Reshaping an antibody against a Streptomyces STAS domain

The antibody covers a largely helical face of its target, a STAS domain-containing protein from Streptomyces. Acidic side chains lie beside a patch of alanines and leucines, with arginines on a neighbouring helix and a short strand nearby.

Target sequence: MTAHPPGDGLTVTTPDRRTAHLHLSGELDHTTAEELLAAALQQIAAQPHLRDLHLDCAHVRACDPMGLSLLLALHRRTSAAGIHLHLDARPPAMDRLLTVTGTLTHLTSPPGEQGTVPAG

Starting antibody Fv: VH: QVHLVQSGSELKKPGASVKVSCKASGYFIINPFIKWVRQAPGQGLEWMGWIFPDDGETAYAQGFTGRFVFSLDTSVDTAFLEISSLKTEDTGIYYCATLGAVPESDSTGTLRYKGVWGRGTLVTVSS VL: QSVLTQPPSASGTPGQSVNISCSGSSSNIGVSSVYWYQQLPGTAPKLLIYRNNITASGVPDRFSGSKSDTSASLAISGLRSEDEADYYCATTDASTGVLLFGGGTKLTVL

In silico complex, binder last:
């Protein structure tokens, strides 16, 4: 049984060989986004059949514009690998940031779909 | 397991340039951000900025946007800091640092990072 | 430029607990993660705490971090002579994206 701890941190679960979940909590700024990027890239390298990478954002307390820039970098890396990035359970503040910046559709698009999002 | 190996001490005159290297070695699955930090003699730490090896993107802290340039040679896993038009106030120890290591899972499944710092490069600028 | 304020010094005796404070603002500590670093004399800094309260790998659990409002604290329990070092808090200024260090606290173990 895998626990999902409520405190600050980053945990990983792999429900099957095509799916990985990263469970985020705390602030998402460019330093914690570095931690997120490292964990995600490790999953991509370790799982050759990975198709879906889920970021569970339910416990994210804050996200700043620098954190957004690094999510765009993660999206580039998952798309290059043919992996669909999912931003699950986004808090309202995160949704507002992504909507206002015009990045929501891009960050949630499957690989190979149109790339109309402005460069960061 | 991951180490950041920095180049040796430098003694320079005002107006010269210096290039400090920071080579990543050891087991290295990922190329996270390389951060640069300055420490003047007897002073605290100052973040200078970072470079992202994935695409070469850089960011510089206020006060470091002119004479300071971060670069990479990914073929040898080495980051560089170049300082031009050296001034005596540039004297200090220059560190590179990264998250860098494979994270470890604790008993609750939480990933924990160690962080890795180079040993520092002393740059002395004197006339 | 934003400032993180730490006491310049702190002291304790072996076996006691000590807290080192870090005061910031709503644009930095109030909304950004706090990090703590230890710098032993003559050495490179070492990461102790990241994301406010997560102990870095290999750091004893007698080191702990917390934050409340616009302030953060590093707690060291069971103080030992090898804890004598400089301690720095760090965070991001959310308005500029700039990383900041506090001025540092020299801890003396008497």
């Amino acid at each position: 049984m895998t626990a999902h701890p409520p405190g600050d941190g980053l945990t990983v679960t792999t429900p099957d060989r095509r799916t990985a979940h990263l469970h985020l909590s705390g602030e998402l700024d460019h330093t914690t986004a570095e931690e997120l990027l490292a964990a995600a890239l490790q999953q991509i390298a370790a799982q050759p059949h990975l198709r879906d990478l889920h970021l569970d954002c339910a416990h994210v307390r804050a996200c700043d514009p620098m954190g957004l820039s690094l999510l765009l970098a993660l999206h580039r890396r998952t798309s290059a690998a043919g992996i669909h990035l999912h931003l699950d359970a986004r808090p309202p503040a995160m949704d507002r940031l992504l909507t206002v910046t015009g990045t929501l559709t891009h960050l949630t698009s499957p690989p190979g779909e149109q790339g109309t999002v402005p460069a960061g | 397991q991951v180490h950041l190996v920095q180049s040796g001490s430098e003694l320079k005159k005002p107006g010269a340039s210096v290039k400090v290297s920071c080579k990543a070695s050891g087991y290295f699955i990922i190329n996270p951000f390389i951060k640069w930090v300055r420490q003047a003699p007897g002073q605290g730490l100052e973040w200078m900025g970072w470079i992202f090896p994935d695409d070469g993107e850089t960011a510089y802290a206020q006060g470091f946007t002119g004479r300071f340039v971060f670069s990479l040679d990914t073929s040898v896993d080495t980051a560089f800091l170049e300082i031009s038009s050296l001034k005596t106030e540039d004297t200090g120890i220059y560190y590179c640092a990264t998250l860098g290591a494979v994270p470890e899972s604790d008993s609750t499944g939480t990933l924990r990072y160690k962080g890795v710092w180079g040993r520092g490069t002393l740059v002395t600028v004197s006339s | 430029q934003s400032v993180l304020t730490q006491p310049p010094s702190a002291s304790g005796t072996p076996g006691q607990s000590v807290n080192i404070s870090c005061s910031g603002s709503s644009s930095n500590i109030g909304v950004s993660s706090v990090y703590w670093y230890q710098q032993l004399p003559g050495t490179a800094p070492k990461l102790l705490i990241y994301r406010n309260n997560i102990t870095a790998s290999g750091v004893p659990d007698r080191f702990s971090g917390s934050k409340s409002d616009t302030s953060a604290s590093l707690a060291i329990s069971g103080l030992r002579s090898e804890d004598e070092a400089d301690y720095y808090c760090a965070t991001t200024d959310a308005s500029t994206g700039v990383l900041l260090f506090g001025g540092g606290t020299k801890l003396t173990v008497l």

Residues are numbered sequentially along each chain, not by an antibody scheme. All structures, and all verdicts on whether binding rises, falls or holds, are computed rather than measured.

At the start, heavy-chain Lys35 pairs with target Glu34, light-chain Arg51 with target Glu35, and heavy-chain Asp54 and Asp55 with target Arg77 and Arg76. Each variant is compared with its parent, the best design so far. Mutations made together share their outcome.

1. Problem: Explain whether heavy-chain D55N/Y113F with light-chain S32H gains or loses affinity compared with the starting design. Solution: It is predicted to gain affinity, and becomes the parent. In CDR-H3, Phe113 gives up the tyrosine's hydrogen bond to the target's Glu35 backbone but rests against both Glu35 and Ala38, suggesting that a nonpolar ring suits this spot. Heavy-chain Asn55 drops the salt bridge to target Arg76, while light-chain His32, like the serine, only grazes target Glu27 and Asp29.

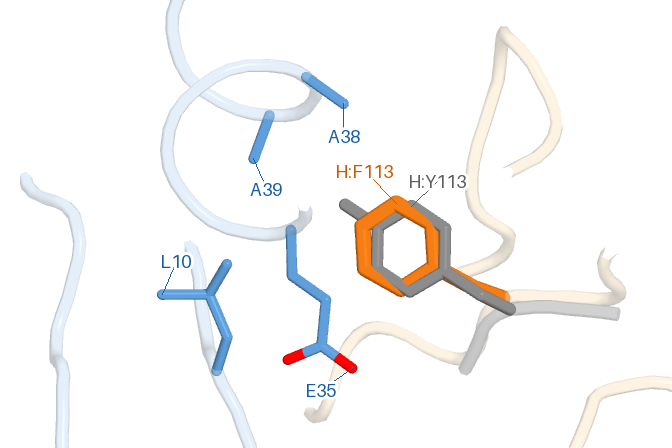
Heavy-chain Y113F is shown with the old side chain gray, the new one orange, and target Leu10, Glu35, Ala38 and Ala39 blue. Only one of the repeated predictions is pictured each time, with dashes for its possible hydrogen bonds; the discussion ignores those that don't recur across predictions.

2. Problem: How do heavy-chain E57D and light-chain H32N/I54K/L99W affect recognition of the target? Solution: Predicted recognition suffers, so the parent stays. In the light chain, Trp99 loses the leucine's contact with target Thr31, and Lys54 loses the isoleucine's with target Gly9. The shorter heavy-chain Asp57 and light-chain Asn32 lose marginal contacts. The backbone hydrogen bond from heavy-chain Leu111 to target Leu10 also disappears, so the disturbance may spread beyond the mutated sites.

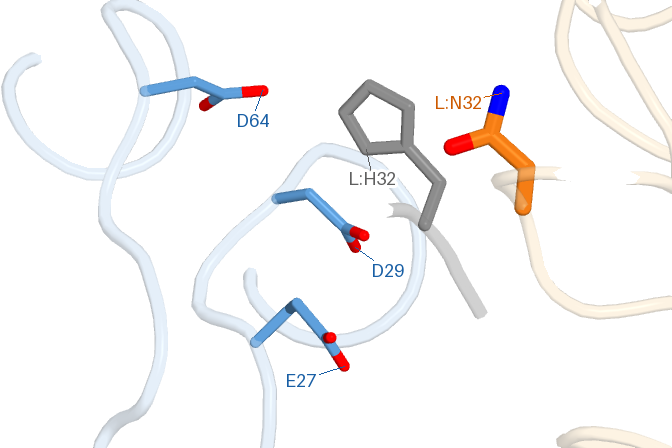
Light-chain H32N is shown with target Glu27, Asp29 and Asp64.

3. Problem: Would you expect heavy-chain N31V/S107P/T108S with light-chain S33H to help the antibody engage? Solution: Yes, it is predicted to help, and all four mutations carry forward. In CDR-H1, Val31 hydrogen-bonds to target Arg77, where asparagine had no lasting contact. The bond uses the valine's backbone, so its side chain may act through loop shape. The other new residues make no stable contact, but heavy-chain Pro32 and Ala101 now meet target Ala38.

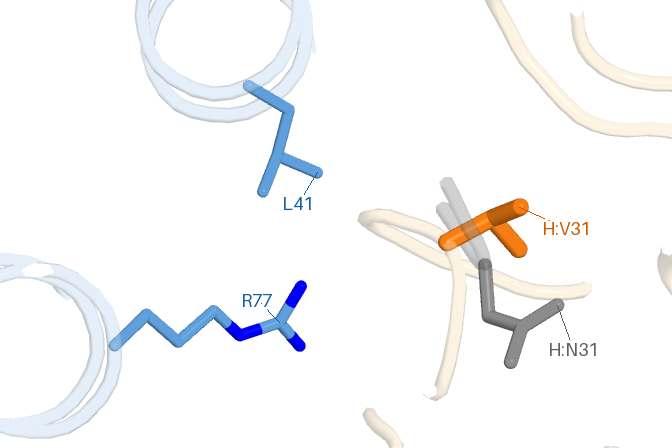
Heavy-chain N31V is shown with target Leu41 and Arg77.

4. Problem: Is the heavy-chain V31Q/G109W variant a weaker or stronger partner? Solution: Weaker, by prediction, and it is set aside. Gln31 only brushes target Arg77, losing the backbone hydrogen bond. Trp109 in CDR-H3 keeps the glycine's backbone pairing with target Val12, which makes position 31 the likelier cause, though this is an inference.

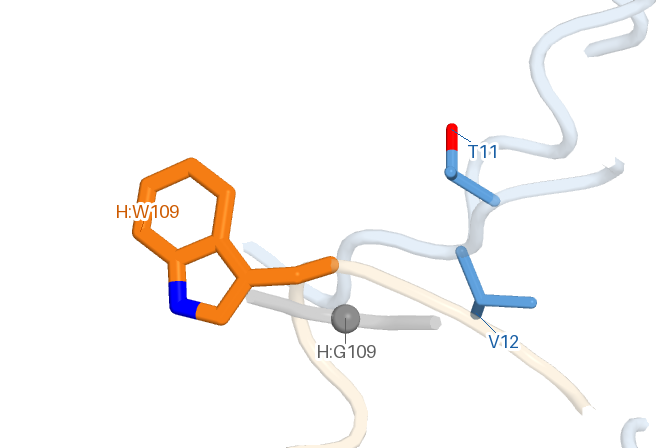
Heavy-chain G109W is shown with target Thr11 and Val12.

5. Problem: What happens to binding with heavy-chain P32A/P53F and light-chain R51G? Solution: Predicted binding goes down, and the parent remains. Heavy-chain Pro32 sits against target Glu34, Leu37 and Ala38, a patch that alanine scarcely reaches, and Phe53 finds no steady partner. Light-chain Gly51 cannot make the arginine's salt bridge to target Glu35. These losses plausibly outweigh gains elsewhere, such as a hydrogen bond from light-chain His32 to target Glu27.

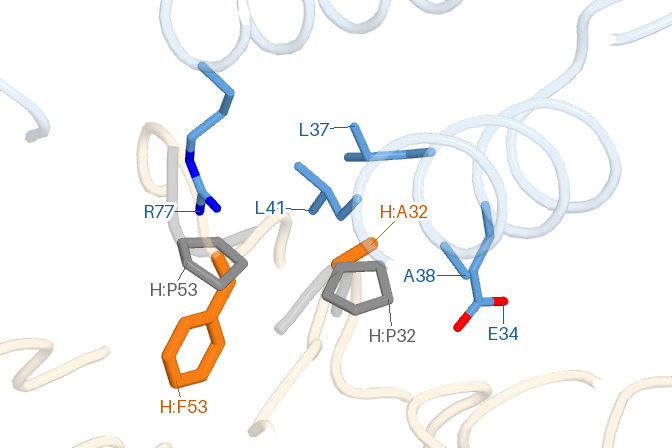
Heavy-chain P32A/P53F is shown with target Glu34, Leu37, Ala38, Leu41 and Arg77.

6. Problem: Explain whether heavy-chain I30E/K35Y/E57L with light-chain R51Y gains or loses affinity. Solution: The predicted loss is large, and the variant is dropped. No reliable bound structure emerges, so its contacts are unknown. In the parent, heavy-chain Ile30 and Glu57 are peripheral, whereas heavy-chain Lys35 and light-chain Arg51 form salt bridges with target Glu34 and Glu35. Removing both positive charges opposite this acidic pair is a likely explanation.

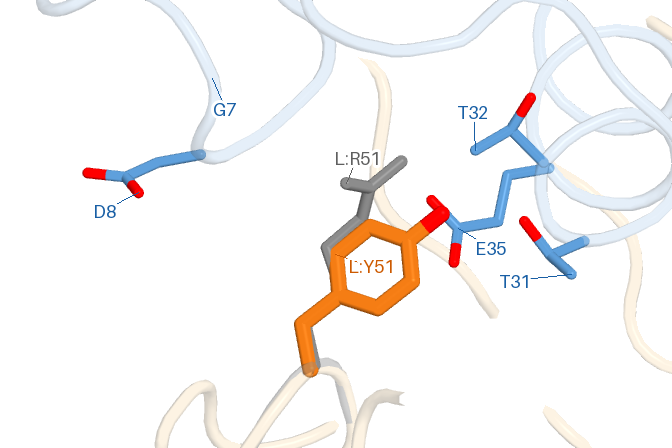
Light-chain R51Y is laid onto the parent's pose, with target Asp8, Thr31, Thr32 and Glu35.

7. Problem: What does heavy-chain I29P/F52L/L111A do to recognition? Solution: Modelled recognition improves, making this the parent. Pro29 gains a backbone hydrogen bond to target Arg77, perhaps by stiffening CDR-H1. Leu52 in CDR-H2 trades target Leu37 for Leu70 and keeps Ala73. Ala111 gives up the leucine's contacts with target Val12 and Ala39, but settles against Leu10 with their backbone pairing intact. Light-chain His32 and Tyr35 also gain hydrogen bonds to target Asp29 and Thr31, respectively.

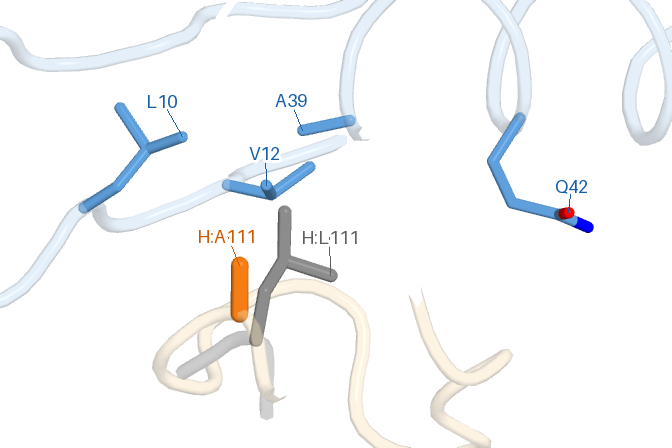
Heavy-chain L111A is shown with target Leu10, Val12, Ala39 and Gln42.

8. Problem: Would you expect heavy-chain G109S/F113L to help engagement? Solution: No, it is expected to hinder it, so the parent stands. Phe113 spans target Glu35, Ala38 and Ala39, while leucine holds only Glu35. Ser109 loses the backbone pairing with target Val12. Since tryptophan preserves that pairing in variant 4, size alone does not explain its loss.

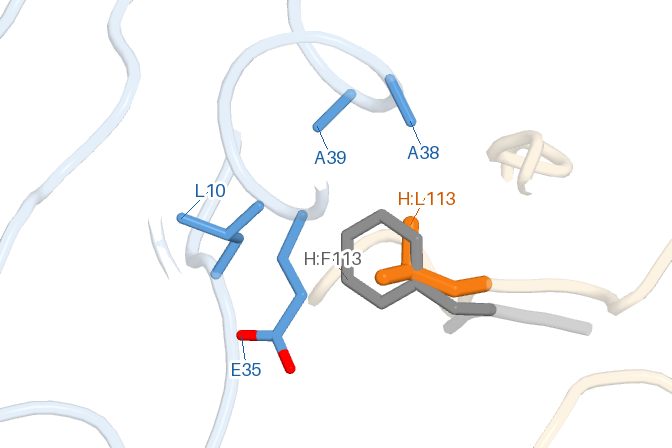
Heavy-chain F113L is shown with target Leu10, Glu35, Ala38 and Ala39.

9. Problem: Is heavy-chain L99I with light-chain I54T/T92S a weaker or stronger partner? Solution: Apparently neither, as computed, and the parent is kept. Ile99 in CDR-H3 still lies against target Glu34 and Glu35 and adds Ala38, possibly offsetting a lost backbone hydrogen bond to Glu34. The light-chain mutations alter only glancing contacts.

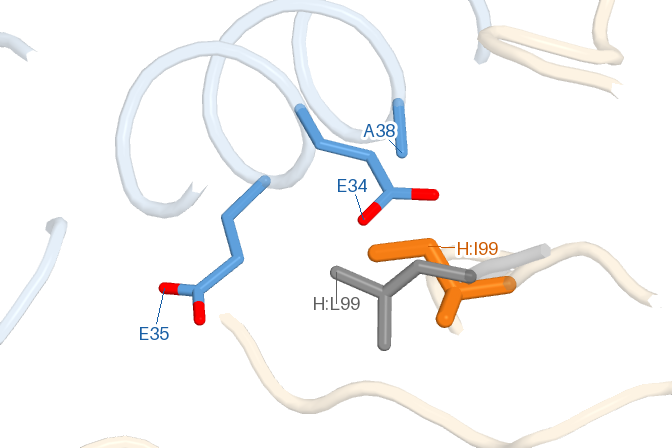
Heavy-chain L99I is shown with target Glu34, Glu35 and Ala38.

10. Problem: What happens to binding with heavy-chain I30L and light-chain V31S? Solution: Predicted binding goes up, and both mutations are kept. Local contacts do not explain it: Leu30 still leans on target Leu41, and Ser31 still skims target Glu27. Elsewhere, heavy-chain Trp47 meets target His30 and light-chain Thr92 hydrogen-bonds to target Asp29, which may reflect a small shift in fit.

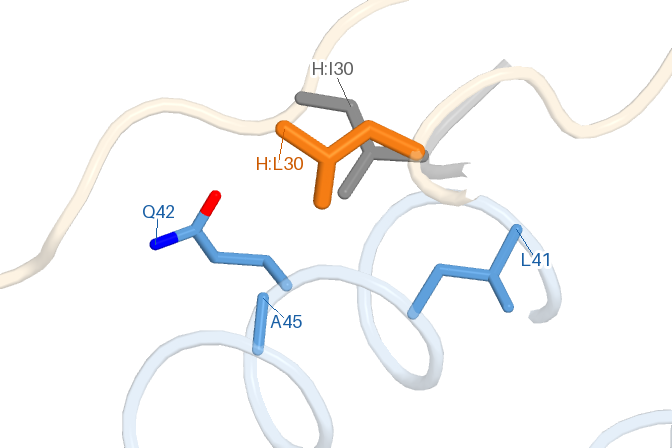
Heavy-chain I30L is shown with target Leu41, Gln42 and Ala45.

11. Problem: Explain whether heavy-chain L30F with light-chain Y35W/I54V gains or loses affinity. Solution: It loses predicted affinity and is discarded. Phe30 reaches target Ala45 as well as Leu41, and Val54 loses only a faint contact. Trp35 stays against target Thr31 but loses the tyrosine's hydrogen bonds to Thr31 and Glu35. The missing hydroxyl may cost more than the added packing returns.

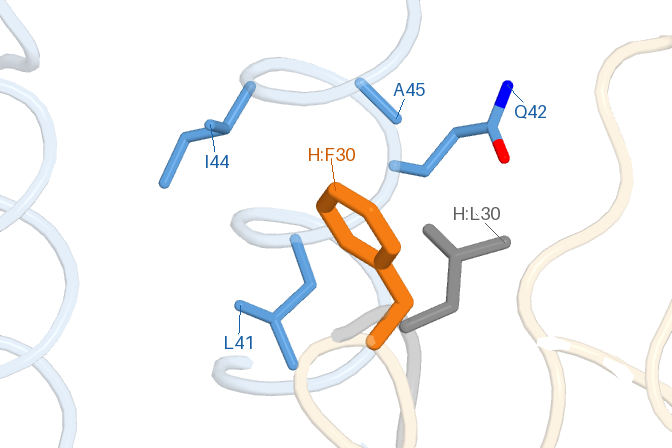
Heavy-chain L30F is shown with target Leu41, Gln42, Ile44 and Ala45.

12. Problem: How does heavy-chain T98S/L99T affect recognition? Solution: Modelled recognition suffers, leaving the parent in place. Ser98 remains marginal. The smaller, polar Thr99 adds a hydrogen bond to target Glu34 but no longer covers Glu35. Heavy-chain Trp47 and light-chain Thr92 also let go of target His30 and Asp29, and the extra bond apparently cannot compensate.

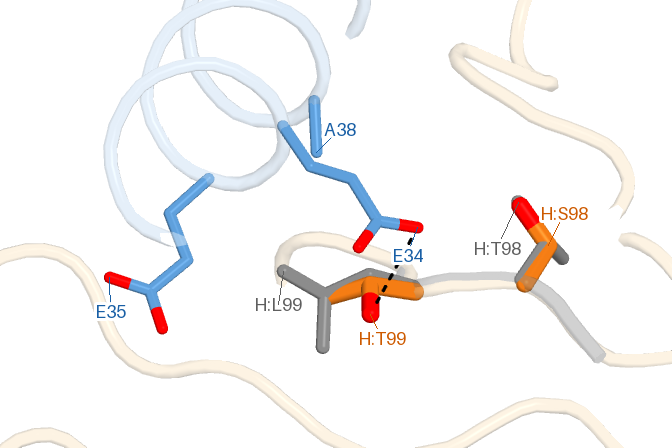
Heavy-chain T98S/L99T is shown with target Glu34, Glu35 and Ala38.

13. Problem: Would you expect heavy-chain V31I/S108T with light-chain N53S to help engagement? Solution: No, predicted engagement seems unaffected, and the parent stays. Ile31, beta-branched like valine, keeps the backbone hydrogen bond to target Arg77. Heavy-chain position 108 still has no stable contact, and light-chain position 53 still only grazes target Asp8.

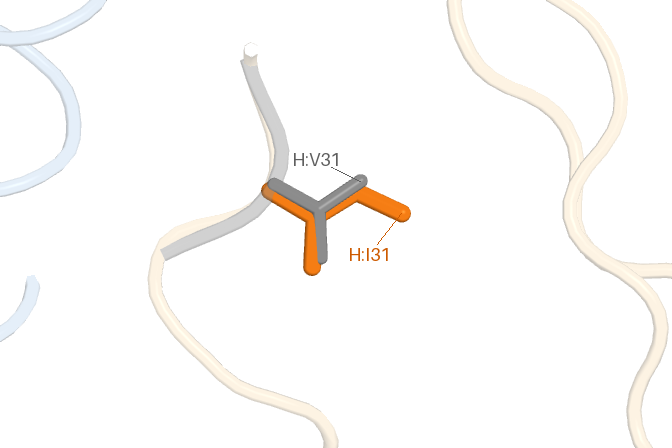
Heavy-chain V31I is shown, with no target residue close enough to draw.

14. Problem: Is heavy-chain Y27L/A59V/L99F a weaker or stronger partner? Solution: Weaker, by prediction, so it is not kept. Phe99 covers target Glu34 and Glu35 but loses the backbone hydrogen bond to Glu34, and Leu27 loses a faint contact with target Ala45. Heavy-chain Trp47 and light-chain Thr92 again release target His30 and Asp29. These losses seem to outweigh new packing between heavy-chain Val59 and target Met66, and a salt bridge from heavy-chain Asp54 to target Arg77.

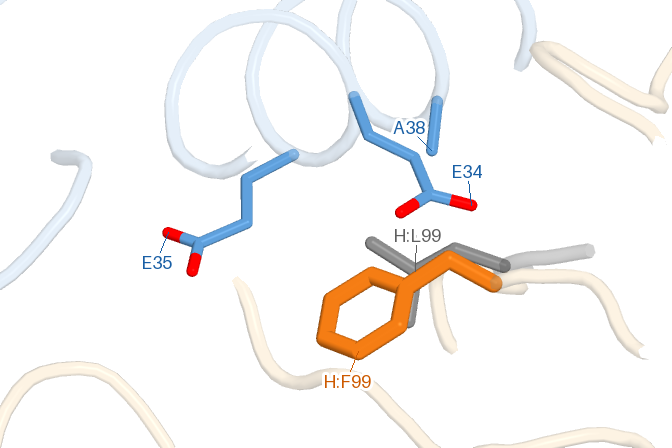
Heavy-chain L99F is shown with target Glu34, Glu35 and Ala38.

Variant 10 is the best overall, and is predicted to bind far better than the start. Its sequence: VH: QVHLVQSGSELKKPGASVKVSCKASGYFPLVPFIKWVRQAPGQGLEWMGWILPDNGETAYAQGFTGRFVFSLDTSVDTAFLEISSLKTEDTGIYYCATLGAVPESDPSGTARFKGVWGRGTLVTVSS VL: QSVLTQPPSASGTPGQSVNISCSGSSSNIGSHHVYWYQQLPGTAPKLLIYRNNITASGVPDRFSGSKSDTSASLAISGLRSEDEADYYCATTDASTGVLLFGGGTKLTVL

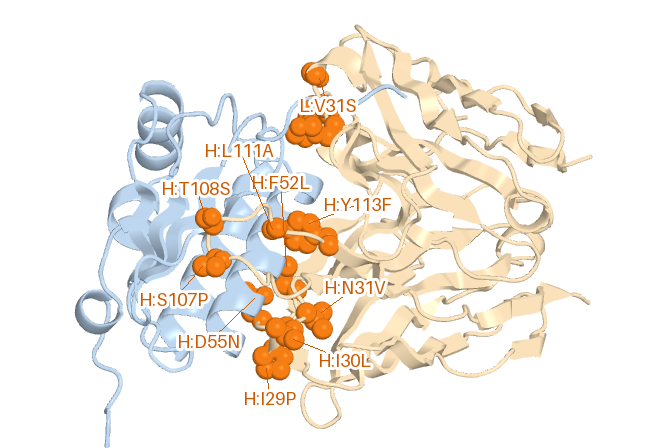
The final complex shows the target pale blue, the antibody pale orange, and side chains that differ from the start as orange spheres.

What does this target want? No mutation is tested alone, so these preferences are inferred. The predictions favor positive charges at heavy-chain 35 and light-chain 51, facing target Glu34 and Glu35. Along that helix they favor nonpolar heavy-chain residues: leucine at 30, proline at 32, leucine or isoleucine at 99, and phenylalanine at 113. Light-chain Tyr35 supplies a hydroxyl for target Thr31 and Glu35.

At the edges, the predictions favor backbone hydrogen bonds. Heavy-chain Pro29 and a valine or isoleucine at 31 meet target Arg77, while heavy-chain Gly109 and Ala111 pair with target Val12 and Leu10. They disfavor removing the central positive charges, shrinking heavy-chain Pro32 or Phe113, placing threonine or phenylalanine at heavy-chain 99, and loosening the hold on target Asp29 and His30.